A minibinder against a phage tail protein

The starting design is a helical minibinder of 92 residues that sits across strands and loops of its target, a phage tail protein from Pseudomonadota. All structures and binding outcomes here are computational estimates, and none has been measured.

Target sequence: MKKFTALTTFIRQLPHGGKQEQWPENIELKVSGKHDGTKVLLHTMSYRAVFSIEGYTYTTYHIEQLSAQIVAWLGTNDDREKLDDPMPNIDVDLLDDETAIIEITVEFEEDVYITPHEEGEIEYGGQRWRLENREHDIAESASVVSKDE

Starting design: DDELIRRSEAGYSMNPHAYERFMRAVAALPEAGRLNREAQIKQLKRIKVVAKSFIRYMSDEVRKHPSPEAEEILAEAERLLAEVQRLLAELQ

Folding the sequences together gives this model.
Amino acid sequence: MKKFTALTTFIRQLPHGGKQEQWPENIELKVSGKHDGTKVLLHTMSYRAVFSIEGYTYTTYHIEQLSAQIVAWLGTNDDREKLDDPMPNIDVDLLDDETAIIEITVEFEEDVYITPHEEGEIEYGGQRWRLENREHDIAESASVVSKDE
Amino acid sequence: DDELIRRSEAGYSMNPHAYERFMRAVAALPEAGRLNREAQIKQLKRIKVVAKSFIRYMSDEVRKHPSPEAEEILAEAERLLAEVQRLLAELQ
């Protein structure tokens, strides 16, 4: 769930002042088996990402700023044209004059590729396979090695 | 606690974060009654958000994996939401 992890990190870095929790829901798999060169699209994974922020300081970090940054991030980092519900949903409940509870839901779909590998953990079609490693995610993720947050 | 054991014994994997969050909200309801009016309203709003979120989650679970246990949990969440909404209406 790389898109879930990426959006989690992005929202966590926003100055919302609250306590953030997140989890995936409604995980659905659609079997494929379509070949793409030497790799196989084994299945797609569809899920709803949920982000809960309690104590969101809306007087210092406006809700419109949050929605704009999430929409912009999704448009830059994900191809969402084929989703049934491509836009995030944001629910707001004001606690007091300074803080709110925010709940954000986002639908994601991810392709799960496998590549041939003699020592692969996956047996498929009489061969051994391994989950595809995402080299561009590793190259972009200096934060995977250098950040503890 | 008995709900978590039933989940484990059935080999059924509920999202543990969603369920734990819901159980904290259930436990928080009787404690909210001991707070002053403003603090009680805030706590009831927190419980309301959790109940709504869990109803969404459990509605999907009942649809995908129907069972008497899942339906009972959904009904409990719906009762929690209804009670919280009544209390908020009385205080606001």

The binder's third helix supplies most of the interface. Its Lys42, Arg46 and Lys48 form salt bridges with the target's Asp96, Glu54 and Asp93, respectively, and its Val49 rests against target Asp93 and Ile101. Farther along, binder Arg56 pairs with target Glu25 and Glu103, and binder Asp60 with target Arg48. From the second helix, His17 and Arg21 lie against the target's Trp23.

1. Does K42L compromise predicted binding? Yes, it does. Binder Lys42 lies against target Leu95 and Asp96 and forms a salt bridge with the aspartate, whereas leucine keeps only the contact with Leu95. Elsewhere, binder Asn15 and Arg21 lose hydrogen bonds, though Lys45 gains one. The likely lesson is that hydrophobic contact cannot replace the charge pair here. The starting design remains the running best.

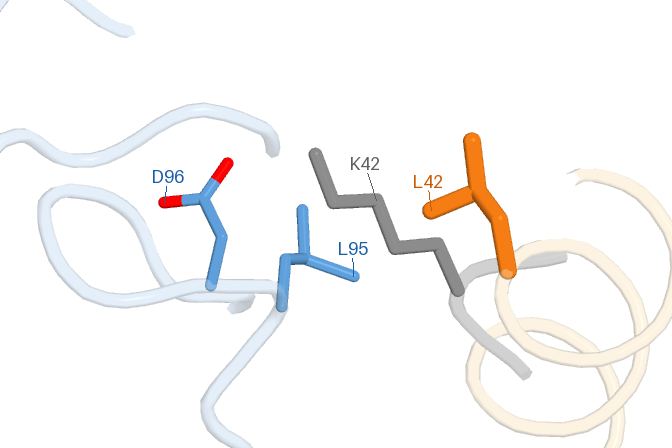
K42L is shown with the old side chain in gray, the new one in orange, and target Leu95 and Asp96 in blue. Only one of the repeated predictions is pictured each time, with dashes for its possible hydrogen bonds; only those that persist from model to model count as bonds in the text.

2. True or false: the R63Y variant is predicted to outperform the running best in binding the target. False, it is expected to underperform. Position 63 is on the binder's third helix, but neither arginine nor tyrosine makes a lasting contact with the target, so the contacts do not explain the loss. Arg63 stays.

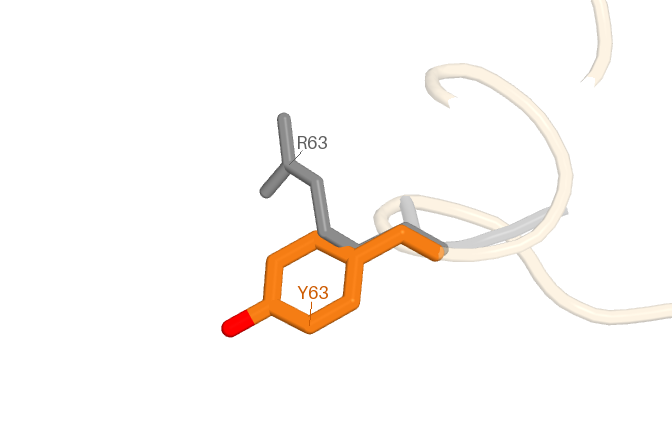
R63Y is shown with the old binder laid onto the new pose and no target residue near enough to draw.

3. Should the K42E variant be considered a downgrade from the running best? Yes, it is a predicted downgrade. The model finds no reliable placement for this binder, so its new contacts cannot be described. Plausibly, replacing the lysine that pairs with target Asp96 by an acid turns attraction into repulsion. Both this result and the leucine result suggest a need for positive charge, and Lys42 is retained.

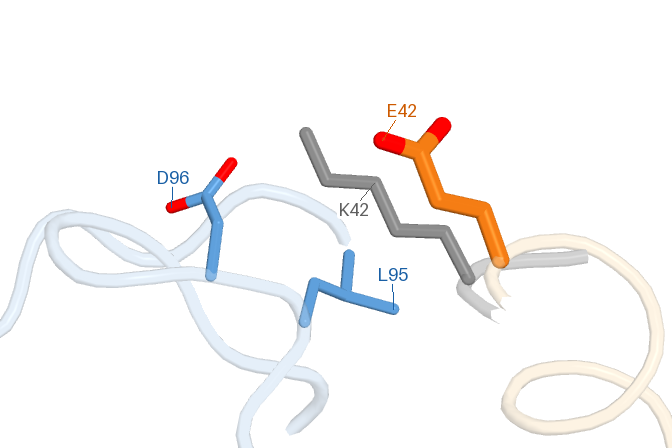
K42E is shown with target Leu95 and Asp96.

4. Would the binder bind better or worse after H17Y? Better, according to the prediction. On the second helix, His17 leans against target Trp23. Tyrosine preserves that aromatic contact and also reaches target Glu21, touching it and forming a hydrogen bond. Binder Lys52 gains a salt bridge to target Asp93 as Lys45 loses contact with that residue. The longer, hydroxyl-bearing side chain may help by spanning Trp23 and Glu21. This variant becomes the running best.

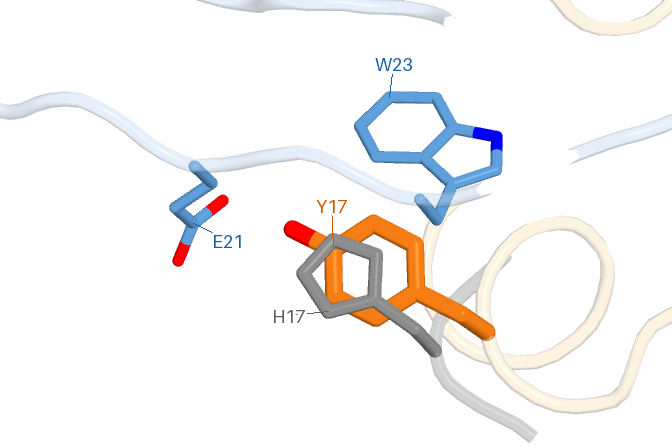
H17Y is shown with target Glu21 and Trp23.

5. Does A18P compromise binding? No, it strengthens predicted binding by a large margin. Alanine and proline at this second-helix position both merely graze target Trp23, so direct contact does not account for the gain. Elsewhere, binder Arg56 meets target Val50 and binder Lys64 hydrogen-bonds to the backbone of target Ile27, although Tyr17 packs less closely and Asp60 approaches the like charge of target Glu25. Proline restricts the backbone and may steady this part of the binder. A18P joins H17Y in the running best.

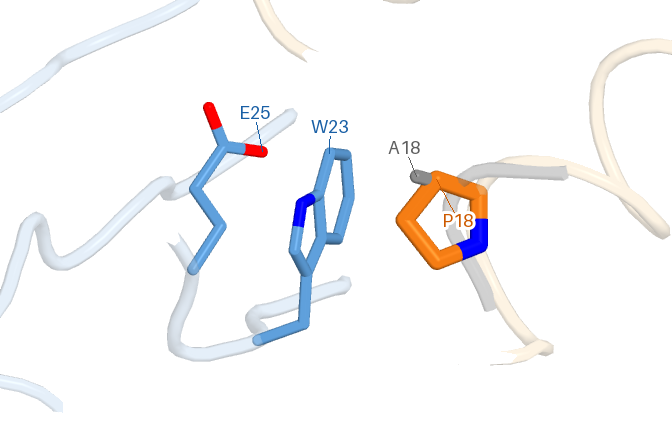
A18P is shown with target Trp23 and Glu25.

6. True or false: the R56E variant would outperform the running best. False, its computed binding is far worse. Arg56, on the third helix, forms salt bridges with target Glu25 and Glu103 while lying against target Arg48 and Val50. Glutamate only brushes target Arg48 and Thr105, and the binder shifts. An acid might seem a good partner for Arg48, but pairing with the target's glutamates appears to matter more. Arg56 stays.

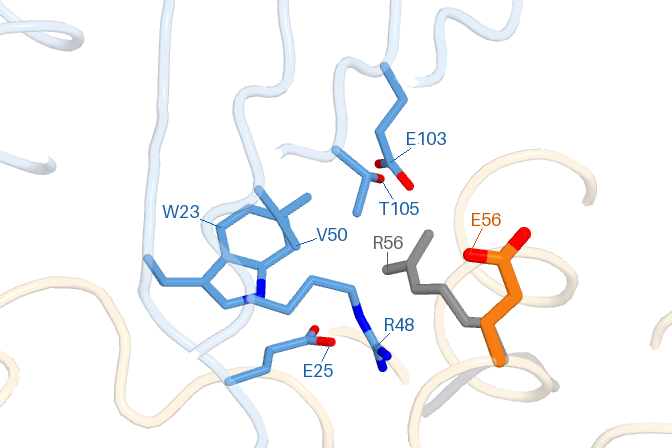
R56E is shown with target residues including Glu25, Arg48, Val50, Glu103 and Thr105.

7. Is the R21E variant a downgrade from the running best? Yes, it is modelled as one. Binder Arg21 rests on target Trp23 and hydrogen-bonds to target Ser52. The new glutamate does neither, and it sits near the target's own Glu21. The binder moves, and its Tyr17 also loses contact with Trp23. Lost contacts and repulsion between the acids probably both contribute, and the change is dropped.

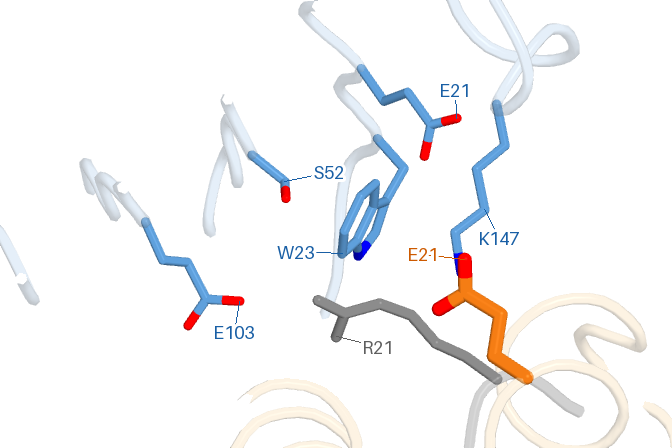
The binder's R21E is shown with target residues including Glu21, Trp23, Ser52 and Glu103.

8. Would the binder bind better or worse after Y17H? Neither, as predicted binding is similar. Restoring histidine removes the hydrogen bond to target Glu21, but the ring still touches that residue and Trp23. Binder Pro18 now settles against Trp23, and binder Arg21 forms a salt bridge with target Glu21. These contacts may compensate, which suggests that tyrosine's earlier advantage depends on its neighbors and fades once Pro18 is present. The running best keeps Tyr17.

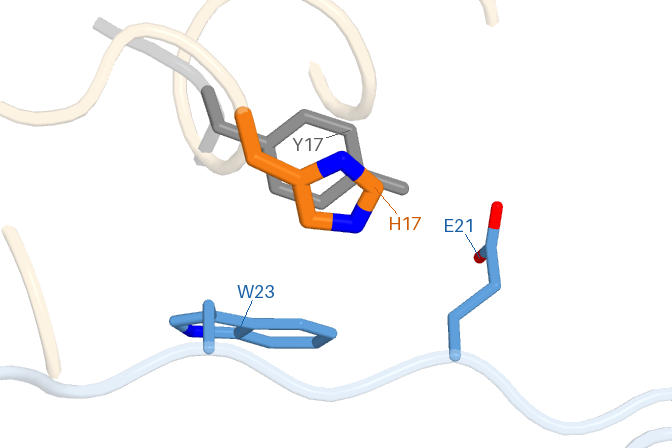
Y17H is shown with target Glu21 and Trp23.

9. Does N15S compromise binding? No, predicted binding is intact, at about the same level. Asn15, in a binder loop, hydrogen-bonds to the backbone of target Pro24, which the shorter serine scarcely reaches. The binder shifts and brings Pro18 against target Trp23. The hydrogen bond seems either dispensable or offset by that contact. With no clear gain, Asn15 stays.

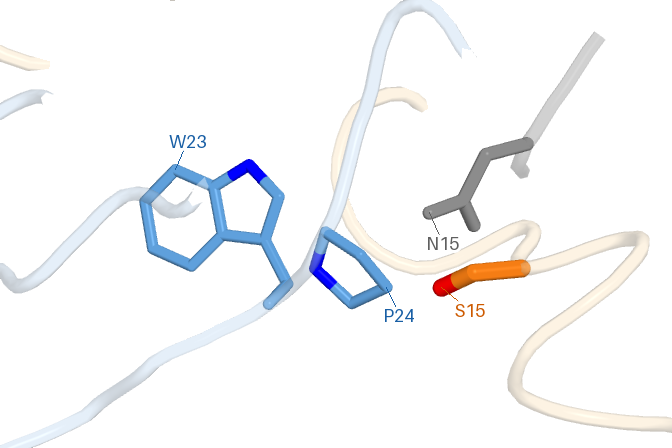
N15S is shown with target Trp23 and Pro24.

10. True or false: the R56K variant would outperform the running best in binding the target. False, it is predicted to underperform. Lysine keeps the positive charge but, in a shifted pose, leaves target Glu25 and Glu103 for a hydrogen bond to target Asn89 and a salt bridge with target Asp91. Charge alone therefore seems insufficient. Arginine's broad guanidinium group may be what lets it engage both glutamates, and Arg56 is retained.

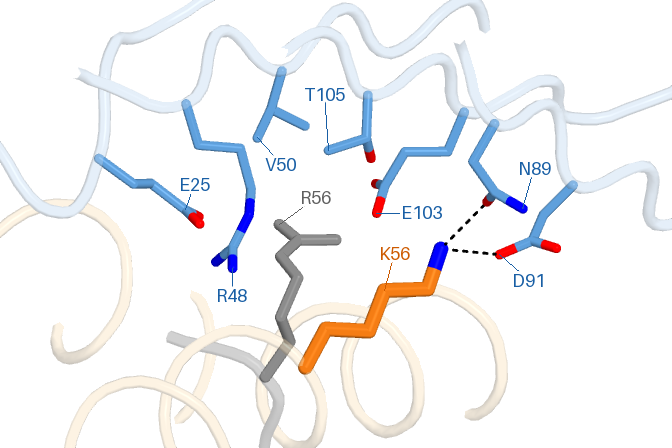
R56K is shown with target residues including Glu25, Asn89, Asp91 and Glu103.

11. Should the R56H variant count as a downgrade? Yes, the prediction makes it a downgrade. Histidine touches target Arg48 and hydrogen-bonds to it, but the salt bridges to target Glu25 and Glu103 disappear and the binder repositions. New contacts from binder Pro18 and Tyr57 apparently cannot make up for a shorter, largely neutral side chain at this site. The running best is unchanged.

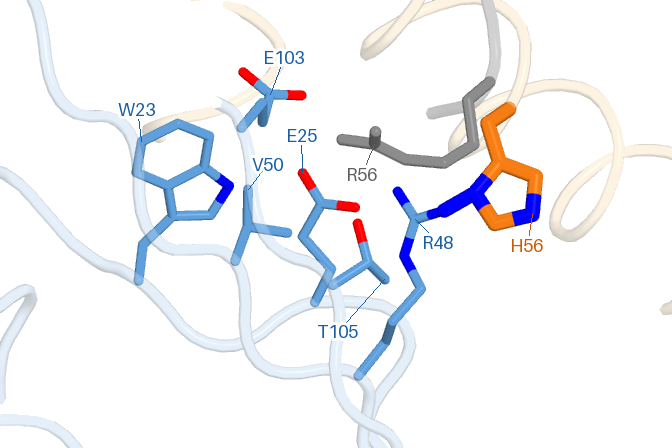
R56H is shown with target residues including Glu25, Arg48, Val50 and Glu103.

12. Would the binder bind better or worse after R56Y? Far worse, as modelled. Tyrosine lies against target Arg48 but replaces none of arginine's charge pairing. As the binder shifts, its Val49 and Lys52 also lose their hold on target Asp93. A bulky neutral ring may fit poorly enough to disturb the rest of the helix. Like glutamate, lysine and histidine, it gives up the pairing with target Glu25 and Glu103, and it is not carried forward.

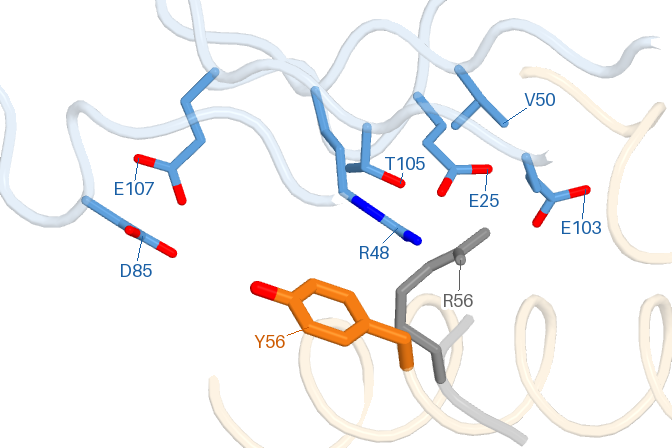
R56Y is shown with target residues including Glu25, Arg48, Val50 and Glu103.

13. Does K45R compromise binding? No, binding is expected to stay about the same. Lys45, on the third helix, touches target Leu95 and hydrogen-bonds to the backbone of target Leu94. Arginine keeps the Leu95 contact and bonds to that residue's backbone instead. The binder moves, costing Lys48 its salt bridge and Arg56 some packing, without a clear penalty. Either long, basic side chain seems to serve, and Lys45 stays.

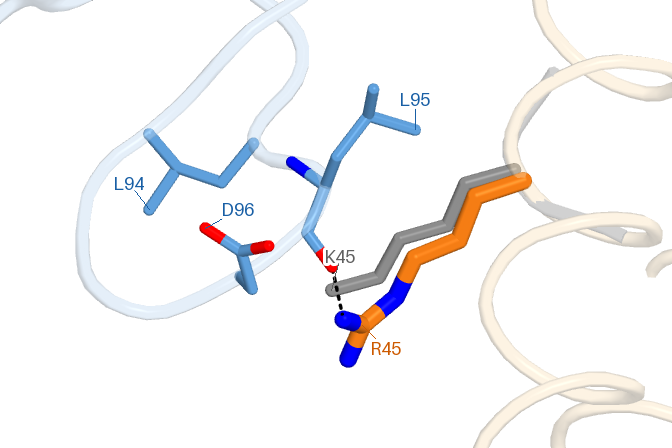
K45R is shown with target Leu94, Leu95 and Asp96.

14. True or false: the R46F variant would outperform the running best. False, its predicted binding is weaker. Like arginine, phenylalanine at this third-helix position rests against target Glu54 and Ile101, but it cannot form the salt bridge to Glu54. The pose changes, and binder Lys52 parts from target Asp93. Because the local packing survives, lost charge pairing is the likely cause. Arg46 is kept.

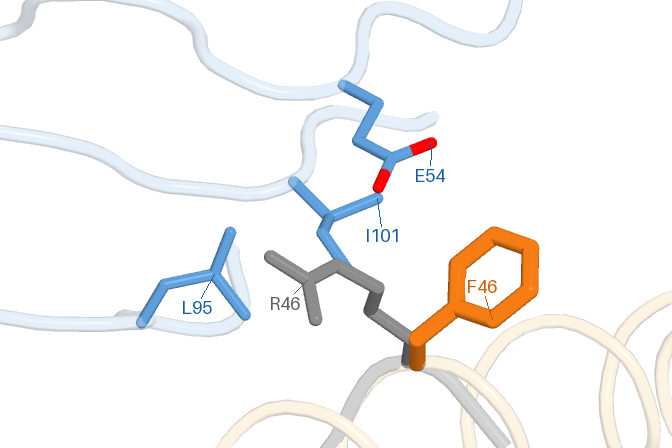
R46F is shown with target Glu54, Leu95 and Ile101.

15. Should the D2R variant be considered a downgrade? No, it is predicted to be essentially a lateral move. Position 2 lies on the binder's first helix, where neither aspartate nor arginine holds a contact with the target, which probably explains why the charge reversal matters so little. Binder Pro18 moves against target Trp23 with no evident benefit. Asp2 stays.

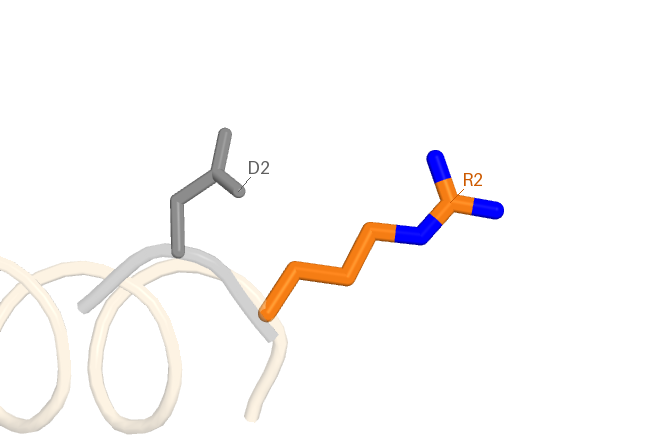
D2R is shown with the old binder laid onto the new pose and no target residue near enough to draw.

16. Would the binder bind better or worse after Y57G? Neither, since computed binding is similar. Tyr57, on the third helix, lies against target Glu25, which glycine hardly contacts. The binder shifts, its Lys52 and Arg56 lose contact with target Asp93 and Val50, respectively, and its Pro18 meets target Trp23. Despite its size, the ring appears to contribute little overall. The running best keeps Tyr57.

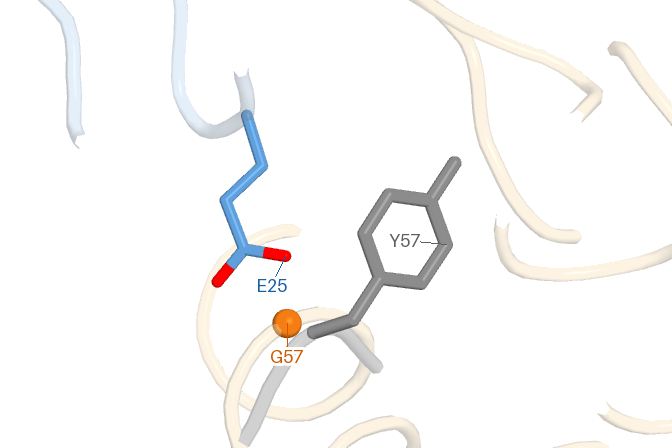
Y57G is shown with target Glu25.

The best design overall carries H17Y and A18P. It is predicted to bind far better than the starting design, and its interface is modelled with confidence.

Final design: DDELIRRSEAGYSMNPYPYERFMRAVAALPEAGRLNREAQIKQLKRIKVVAKSFIRYMSDEVRKHPSPEAEEILAEAERLLAEVQRLLAELQ

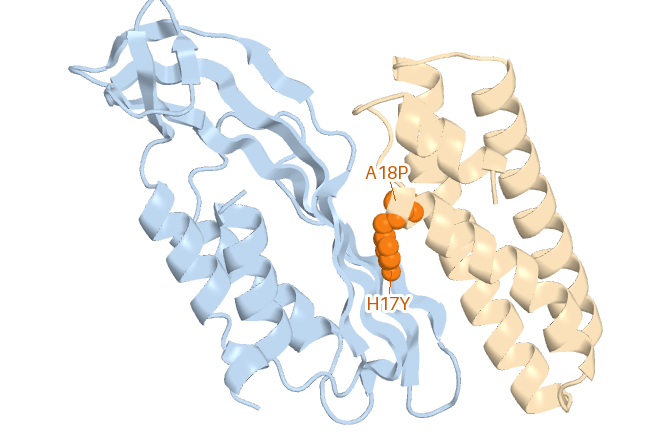
The final complex is shown with the target in pale blue, the binder in pale orange, and the side chains changed by H17Y and A18P as orange spheres.

The predictions favor a binder that presents positive side chains along its third helix to the target's acidic residues. The clearest preference is for arginine at position 56, pairing with target Glu25 and Glu103, where even lysine falls short. Binder Lys42 and Arg46 are favored opposite target Asp96 and Glu54, while position 45 accepts lysine or arginine. Binder Lys48, Val49, Lys52, Ser53, Asp60 and Lys64 also line the modelled interface, though no variant tests them directly.

Around the target's Trp23, the predictions favor binder Arg21, an aromatic residue at position 17, and Pro18, which brings the largest gain despite little direct contact. With that proline present, tyrosine and histidine at 17 do about equally well. Binder positions 2, 15 and 57 tolerate the changes tried. The changes to avoid are acids at 21, 42 or 56, neutral replacements for the salt-bridging residues at 42, 46 and 56, and tyrosine at 63, whose predicted cost has no explanation in the contacts.